The target, a STAS/SEC14 domain-containing protein from Hymenobacter: MPMALHTLYDAPTLTISYDYANDWLYLDWHGALDDESVMTGALKLLELLKQQNCSKVLNDNTRITGLWADAAKWGSDVFFPMLYEAGCRYFSWVYSPERYSQLSAQLAVQHTTAGITIMTFQSLDTATEWLQRM

The starting design, a 92-residue minibinder: SNLSGFEGKTFVMKDADESVVERVVKASGLSDEQKKILRELLREYIAKAKADPSRRDKTVSLLDFAKTFIFFAEIVLAGEIKELPDINFRRR

In silico complex, binder last:
């Protein structure tokens, strides 16, 4: 099912859209990320997920670089529990090809204790298809 | 697939065995060729997860587990992936 996006938030490092064909939030990150930009974008996702009442998030890291290990640890310890309480149940994550950003994402996924089912992929197409099945 | 009996069901990974495998395979609605692939994927994942301290004590949603591995069996036959990605099956 192709994306049918309506942009809800557009910032220098992150565009968040509602996909009304799939009923989820699509996060299109871009540029060189750092801990601050990751944390700011994550909190915006939390706000919008509550407003849209979505249970699914498609997180696209294919266009980013940068090291954000502290934000990743904060994500696993704090953010993902908050996102679960806000109603998120499925989180499909497409890795950056850039090594430091990919390692940052792996850190967050490995250590999260939240009840969200998180899956990671190298391809946006596969990530989308999995999330559609959930 | 017919997964209507799976909703709300869980298992702890260390307790997973052939009964979980056959339950998922039976419910899958897949072709015999895809079912063979599904069994191989489930057995391999369960064996690795039981050996891994970070995964073996985790409680897993049976529905999520089934949907995910049925999906993987379909795309492995199509040649789209070689191995399972990292999976975080958690339940509070």
């Amino acid at each position: 099912m192709p994306m049918a996006l309506h942009t809800l938030y557009d910032a220098p490092t992150l565009t968040i859209s509602y996909d009304y064909a799939n009923d989820w939030l699509y996060l299109d990150w871009h540029g060189a990320l750092d801990d601050e930009s990751v944390m700011t974008g994550a909190l915006k996702l939390l706000e919008l997920l509550k407003q849209q009442n979505c249970s699914k998030v498609l997180n696209d890291n294919t266009r980013i670089t940068g090291l954000w290990a502290d934000a990743a640890k904060w994500g696993s310890d704090v953010f993902f529990p908050m996102l679960y309480e806000a109603g998120c149940r499925y989180f499909s994550w497409v890795y950056s090809p850039e090594r430091y950003s990919q390692l940052s994402a792996q850190l967050a996924v490995q250590h999260t204790t939240a009840g969200i089912t998180i899956m990671t992929f190298q391809s946006l197409d596969t990530a989308t298809e999995w999330l559609q099945r959930m | 697939s017919n997964l209507s009996g799976f909703e709300g069901k869980t298992f702890v990974m260390k307790d997973a065995d052939e009964s979980v495998v056959e339950r998922v395979v039976k419910a899958s609605g897949l072709s015999d060729e895809q079912k063979k692939i599904l069994r191989e994927l489930l057995r391999e994942y369960i064996a690795k997860a039981k050996a891994d301290p970070s995964r073996r004590d985790k409680t897993v949603s049976l529905l999520d587990f089934a949907k995910t591995f049925i999906f993987f069996a379909e795309i492995v036959l199509a040649g789209e992936i070689k191995e399972l990605p990292d999976i975080n099956f958690r339940r509070r």

The site centred on a target strand, Thr117 to Phe121, and a helix bearing Thr126, Glu129, Trp130 and Arg133. The binder's third helix lay against both, while its C-terminal loop followed the strand toward the target loop at Thr112. All structures and shifts in binding described here were computed, and none was checked by experiment. Each round mutated the best binder so far, called the incumbent.

In round 1, Arg91 to Ile ranked higher than the start and became the incumbent. The arginine, in the C-terminal loop, had no stable partner, and isoleucine only grazed target Gly115. So faint a contact did not explain the gain.

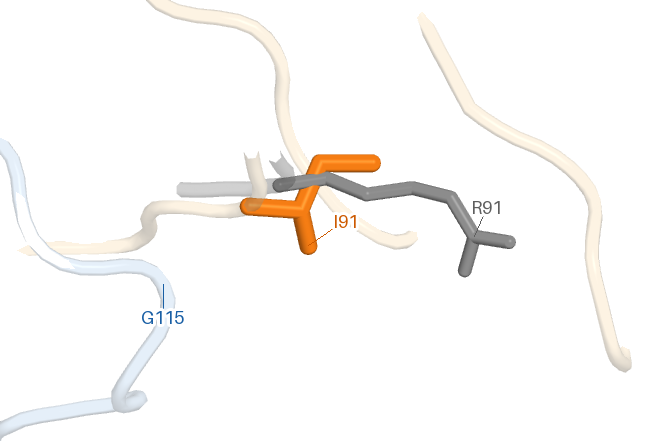
Arg91 to Ile beside target Gly115, with the old side chain gray, the new one orange and the target blue. The close-ups each come from a single predicted structure, whose polar contacts are dashed; the description keeps to bonds found in a majority of the models.

Round 2 paired Lys67 to Tyr with Arg90 to Trp and ranked far lower, so both were dropped. In the third helix, tyrosine rested against target Met134 as lysine had. Arg90 had hydrogen-bonded to the backbone of target Gln110 and Thr112, whereas tryptophan lay against Met119, and binder Phe89 lost contact with target Thr117. A disturbed C-terminal loop was a plausible cause, though neither mutation was tested alone.

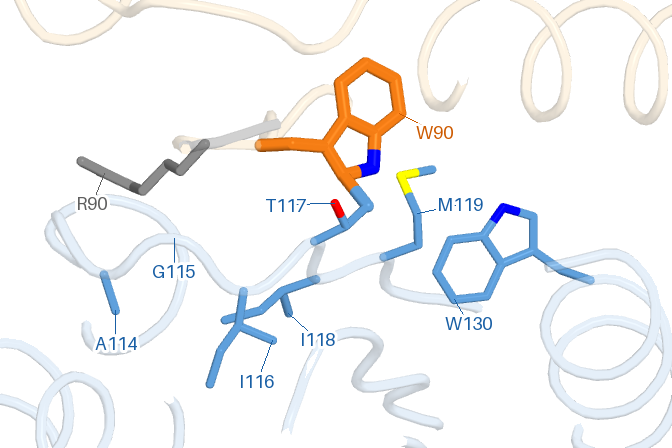
Arg90 to Trp near target Ala114 through Met119 and Trp130.

Asp86 to Glu, in round 3, ranked about level and was not kept. The longer loop side chain lost a hydrogen bond to target Tyr95, but its backbone paired with target Thr120, perhaps compensating.

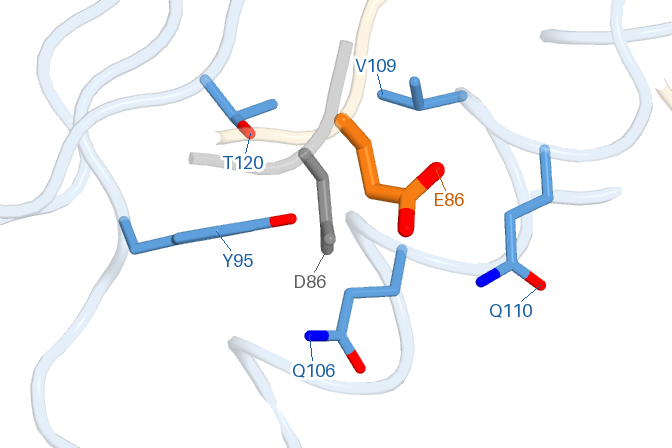
Asp86 to Glu among target Tyr95, Gln106, Gln110 and Thr120.

With Thr68 to Trp and Arg90 to Glu, round 4 ranked far lower and was discarded. Thr68 had reached from the third helix to touch target Met119 and hydrogen-bond to Trp130. The variant could not be placed reliably, so crowding at 68 and charge reversal at 90 remained only candidate explanations.

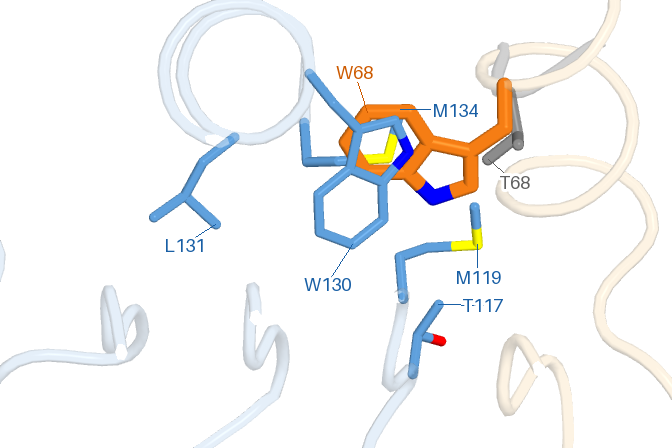
Thr68 to Trp, overlaid on the earlier pose, near target Met119 and Trp130.

Round 5 tried Asp64 to Ile, which ranked far lower and left the incumbent in place. This third-helix aspartate had hydrogen-bonded to target Tyr90 and Thr117, and without it no dependable binding arrangement emerged. Isoleucine's side chain cannot accept hydrogen bonds, suggesting that those polar contacts mattered.

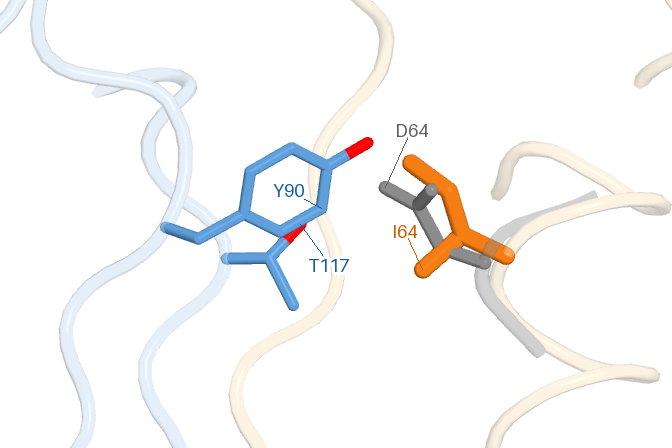
Asp64 to Ile beside target Tyr90 and Thr117.

Round 6 combined Ser54 to Leu with Ile75 to Lys and ranked higher, so both were carried forward. At loop position 54, leucine leaned on target Gln110, which serine had only brushed. In the third helix, Ile75 had scarcely reached target Thr126 and Glu129, while lysine's long, positive side chain formed a salt bridge with Glu129.

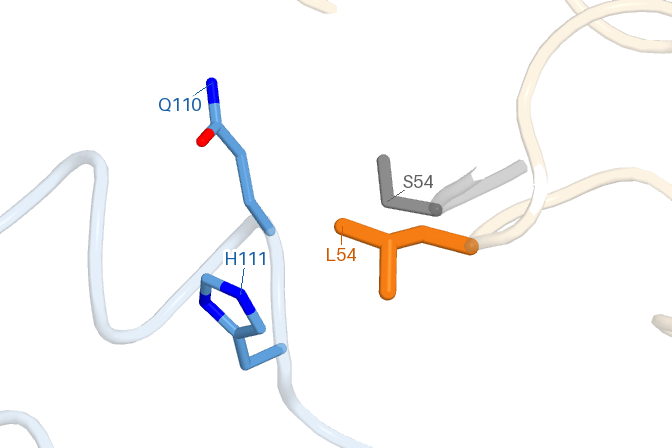
Ser54 to Leu beside target Gln110 and His111.

Lys75 to His ranked lower in round 7, and lysine stayed. The salt bridge with target Glu129 became a hydrogen bond. Being shorter and mostly uncharged, histidine was probably a poorer partner for the carboxylate.

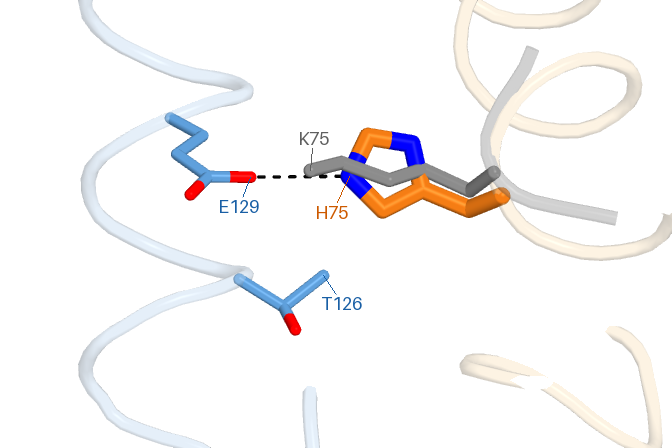
Lys75 to His near target Thr126 and Glu129.

In round 8, Asp64 to Leu with Ile87 to Phe ranked far lower and was rejected. Ile87, in the C-terminal loop, had touched target Met119, but the variant's contacts were too uncertain to read. The result echoed the earlier removal of Asp64, although the bulkier phenylalanine may have contributed.

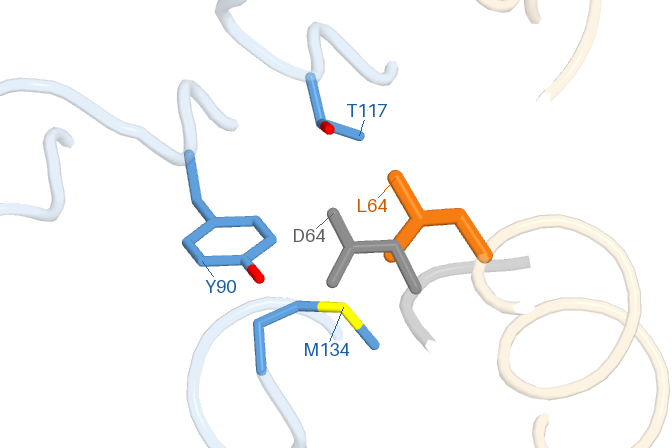
Asp64 to Leu near target Tyr90, Thr117 and Met134.

Round 9 made the reversion Leu54 to Ser and ranked about the same, so leucine remained. The contact with target Gln110 vanished at no evident cost, pointing to Lys75 as the main source of the gain in round 6.

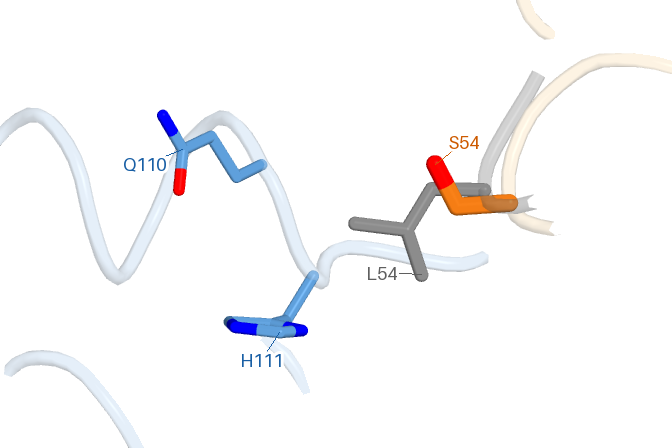
Leu54 to Ser beside target Gln110 and His111.

Asp64 to Met and Pro85 to Thr together ranked far lower in round 10, and neither was retained. The loop proline had only skimmed target Thr120 and Phe121, though it may have stiffened the chain. As with the other nonpolar replacements of Asp64, the binder had no trustworthy placement.

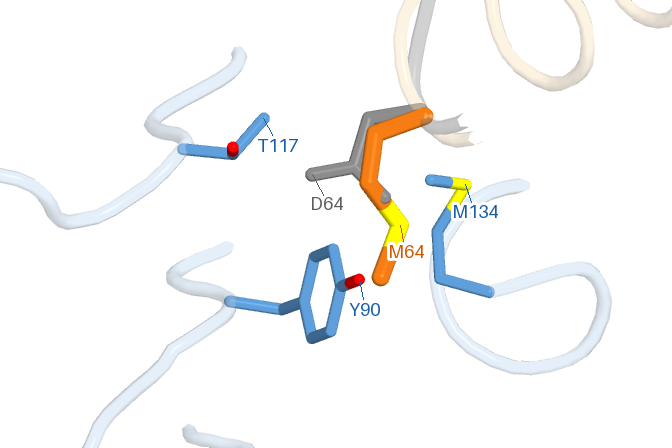
Asp64 to Met, overlaid on the earlier pose, near target Tyr90, Thr117 and Met134.

Round 11 joined Leu54 to Phe with Arg90 to Gly and ranked far higher, giving a new incumbent. Position 54 shifted from target Gln110 to His111, whose ring can suit an aromatic partner. Gly90 gave up arginine's bonds to target Gln110 and Thr112 and hydrogen-bonded through its backbone to Thr117, which binder Asp64 released. Binder Arg55 gained hydrogen bonds to the target backbone at Val109 and Gln110, as did binder Lys58 at target Ala114. Removing a long side chain may have let the loops settle closer, but the two mutations were not separated.

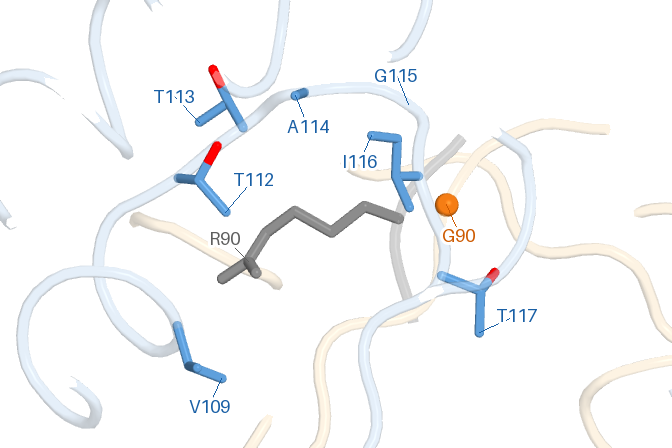
Arg90 to Gly near target Val109 and Thr112 through Thr117.

In round 12, Phe72 to Leu ranked higher and was adopted. The third-helix phenylalanine had pressed against target Met119 and Phe121, whereas leucine hardly reached Met119. Binder Lys75 gained contact with target Thr126, so the helix may have seated differently, but the contacts offered no clear explanation.

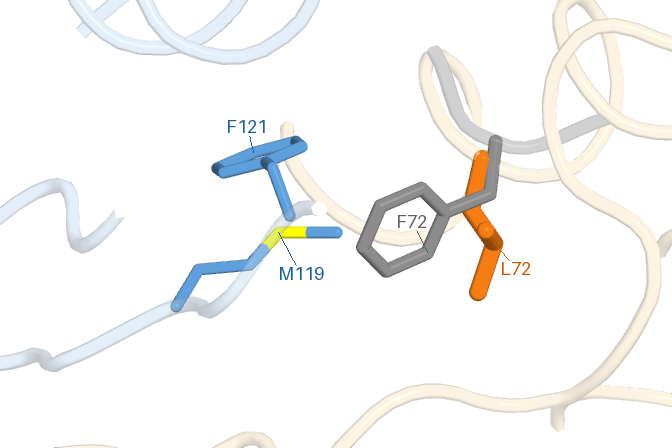
Phe72 to Leu beside target Met119 and Phe121.

Ser19 to Ala with Asn88 to His left the rank essentially unchanged in round 13, and the incumbent stood. Position 19, in the first helix, had no lasting target contact either way. In the C-terminal loop, Asn88 had hydrogen-bonded to the target backbone at Val109 and Thr112, while histidine reached Thr112 and Ala114. Both made the backbone pairing with target Ile118.

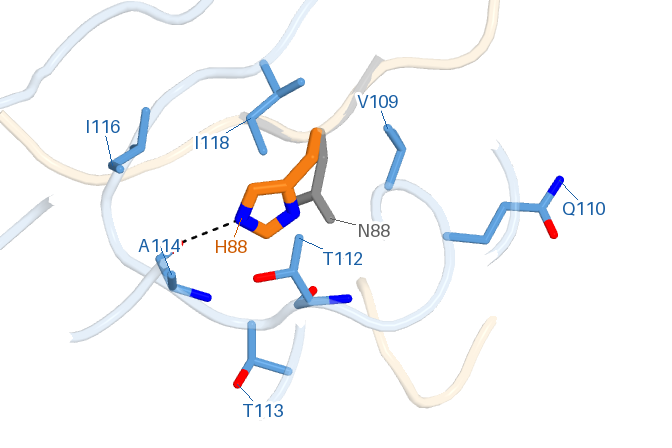
Asn88 to His among target Val109, Thr112, Ala114 and Ile118.

Round 14, Phe54 to His with Asn88 to Gln, ranked on a par with the incumbent and was not kept. His54 still offered a ring to target His111 and also touched Thr113. Gln88 bonded to the backbone of target Val109 and Gln110 and stayed paired with Ile118, so both replacements appeared to fill the old roles.

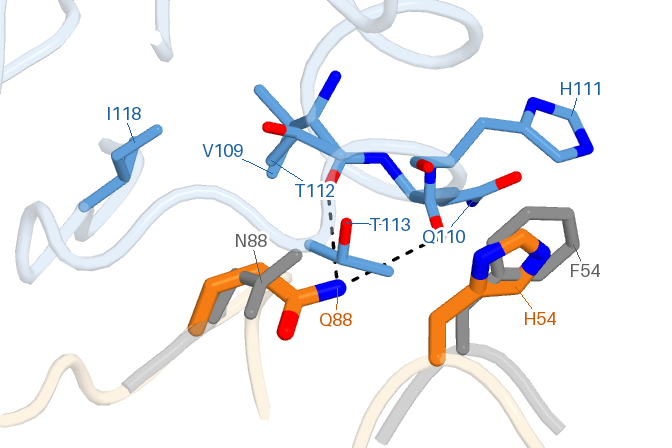
Phe54 to His and Asn88 to Gln near target Val109 through Thr113 and Ile118.

Asp86 to Phe and Phe89 to Leu ranked lower together in round 15 and were dropped. In the incumbent, Asp86 hydrogen-bonded to target Tyr95, Gln106 and Gln110. Phenylalanine lost these bonds while keeping the backbone pairing with target Thr120. Since Leu89 still touched target Thr117, the lost polar network seemed the likelier cause, though it was not isolated.

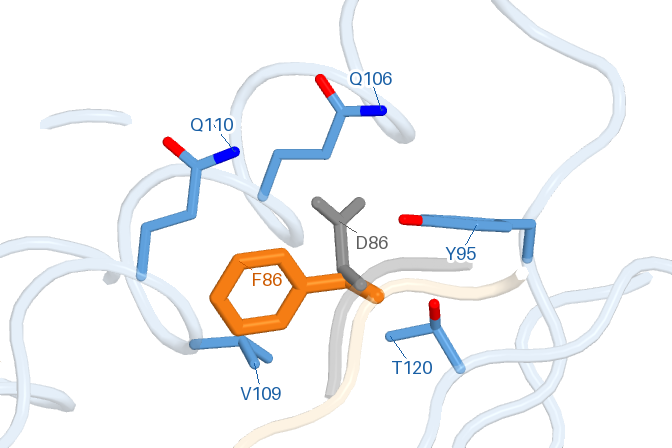
Asp86 to Phe among target Tyr95, Gln106, Gln110 and Thr120.

In round 16, Ile91 to Val made no real difference to the rank, and isoleucine stayed. Both residues paired with target Gly115 through the backbone, a bond apparently indifferent to the slightly smaller side chain.

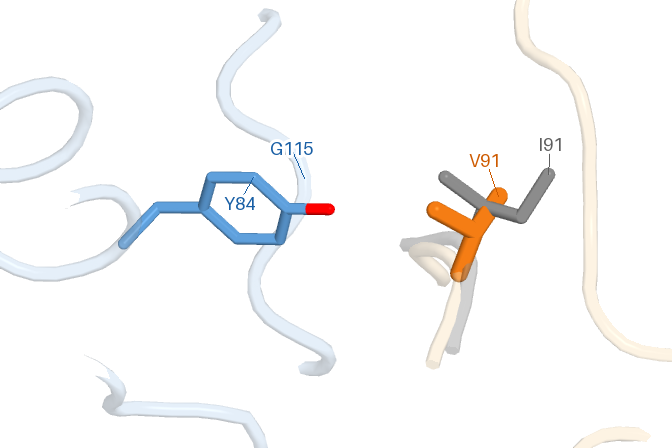
Ile91 to Val near target Tyr84 and Gly115.

Round 17 brought Thr68 to Leu and Phe89 to Gln, which ranked far lower and were discarded. Leucine lacked the hydroxyl for bonding to target Trp130, and glutamine replaced a nonpolar contact with target Thr117. The modelled complex was unreliable, and either loss could have been responsible.

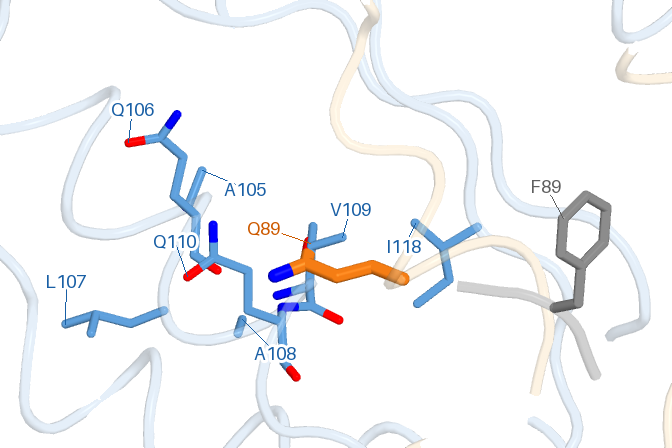
Phe89 to Gln, overlaid on the earlier pose, with target Ala105 through Gln110 and Ile118.

Ile87 to Met with Asn88 to Ile ranked about level in round 18, leaving the incumbent unchanged. Met87 preserved the nonpolar contact with target Met119. Ile88 traded asparagine's side-chain hydrogen bonds for packing against target Thr112 and Ile118. The backbone pairing with Ile118 again survived, which may explain this position's tolerance.

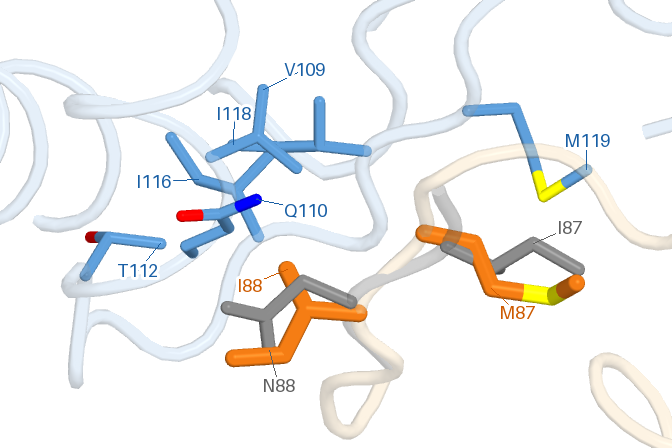
Ile87 to Met and Asn88 to Ile near target Thr112, Ile118 and Met119.

In round 19, Gly90 to Leu with Arg92 to Tyr ranked lower and was not adopted. Leucine lay against target Thr113, Ala114 and Gly115 but lacked glycine's backbone bond to Thr117. The terminal tyrosine lost the backbone bond to target Arg89, and binder Ile91 came unpaired from target Gly115. The added packing seemingly did not repay the lost hydrogen bonds.

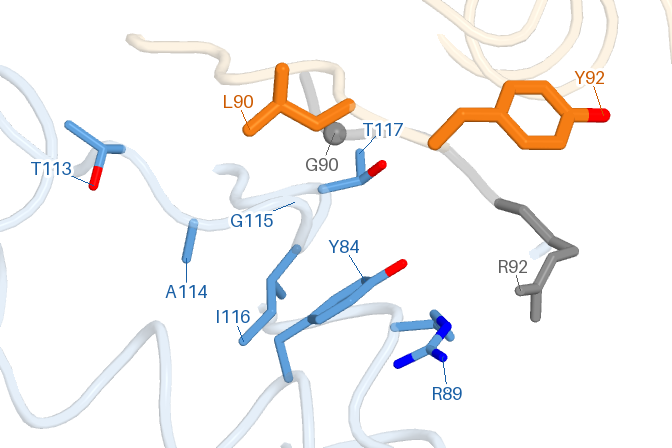
Gly90 to Leu and Arg92 to Tyr near target Arg89 and Thr113 through Thr117.

The best design overall was the incumbent from round 12, which ranked far higher than the start and had a confidently predicted interface. It carried Ser54 to Phe, Phe72 to Leu, Ile75 to Lys, Arg90 to Gly and Arg91 to Ile.

Its sequence: SNLSGFEGKTFVMKDADESVVERVVKASGLSDEQKKILRELLREYIAKAKADPFRRDKTVSLLDFAKTFIFLAEKVLAGEIKELPDINFGIR

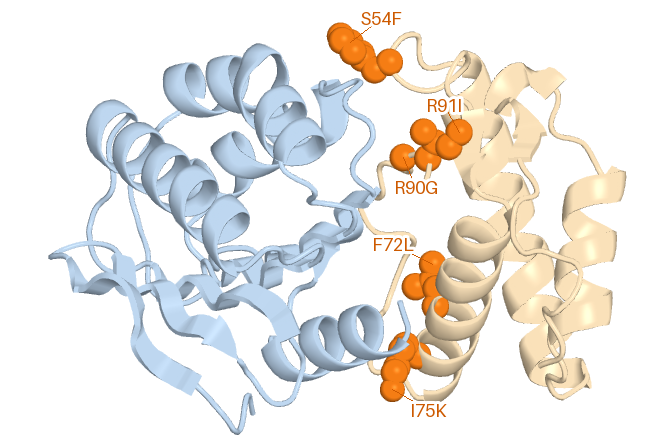
The final complex, with the target pale blue, the binder pale orange and side chains that differ from the start as orange spheres.

Against this target, the predictions favored a binder helix with polar anchors around a nonpolar centre. Asp64 supplied a hydrogen-bond acceptor for target Tyr90, Thr68 a small hydroxyl-bearing side chain for target Trp130, and Lys75 a positive charge for target Glu129. Binder Phe71 covered the target helix and Glu74 formed a salt bridge with target Arg133, though neither was varied.

In the binder's loops, the predictions favored backbone bonds from positions 86, 88, 90 and 91 to target Thr120, Ile118, Thr117 and Gly115. These went with an acidic residue at binder position 86, nonpolar ones at 87, 89 and 91, and glycine at 90 together with a ring at 54, while 88 accepted varied side chains. The clearest thing to avoid was a nonpolar residue at 64. On the less direct evidence of paired mutations, the predictions also disfavored larger nonpolar side chains at 68, phenylalanine at 86, and bulky or acidic residues at 90.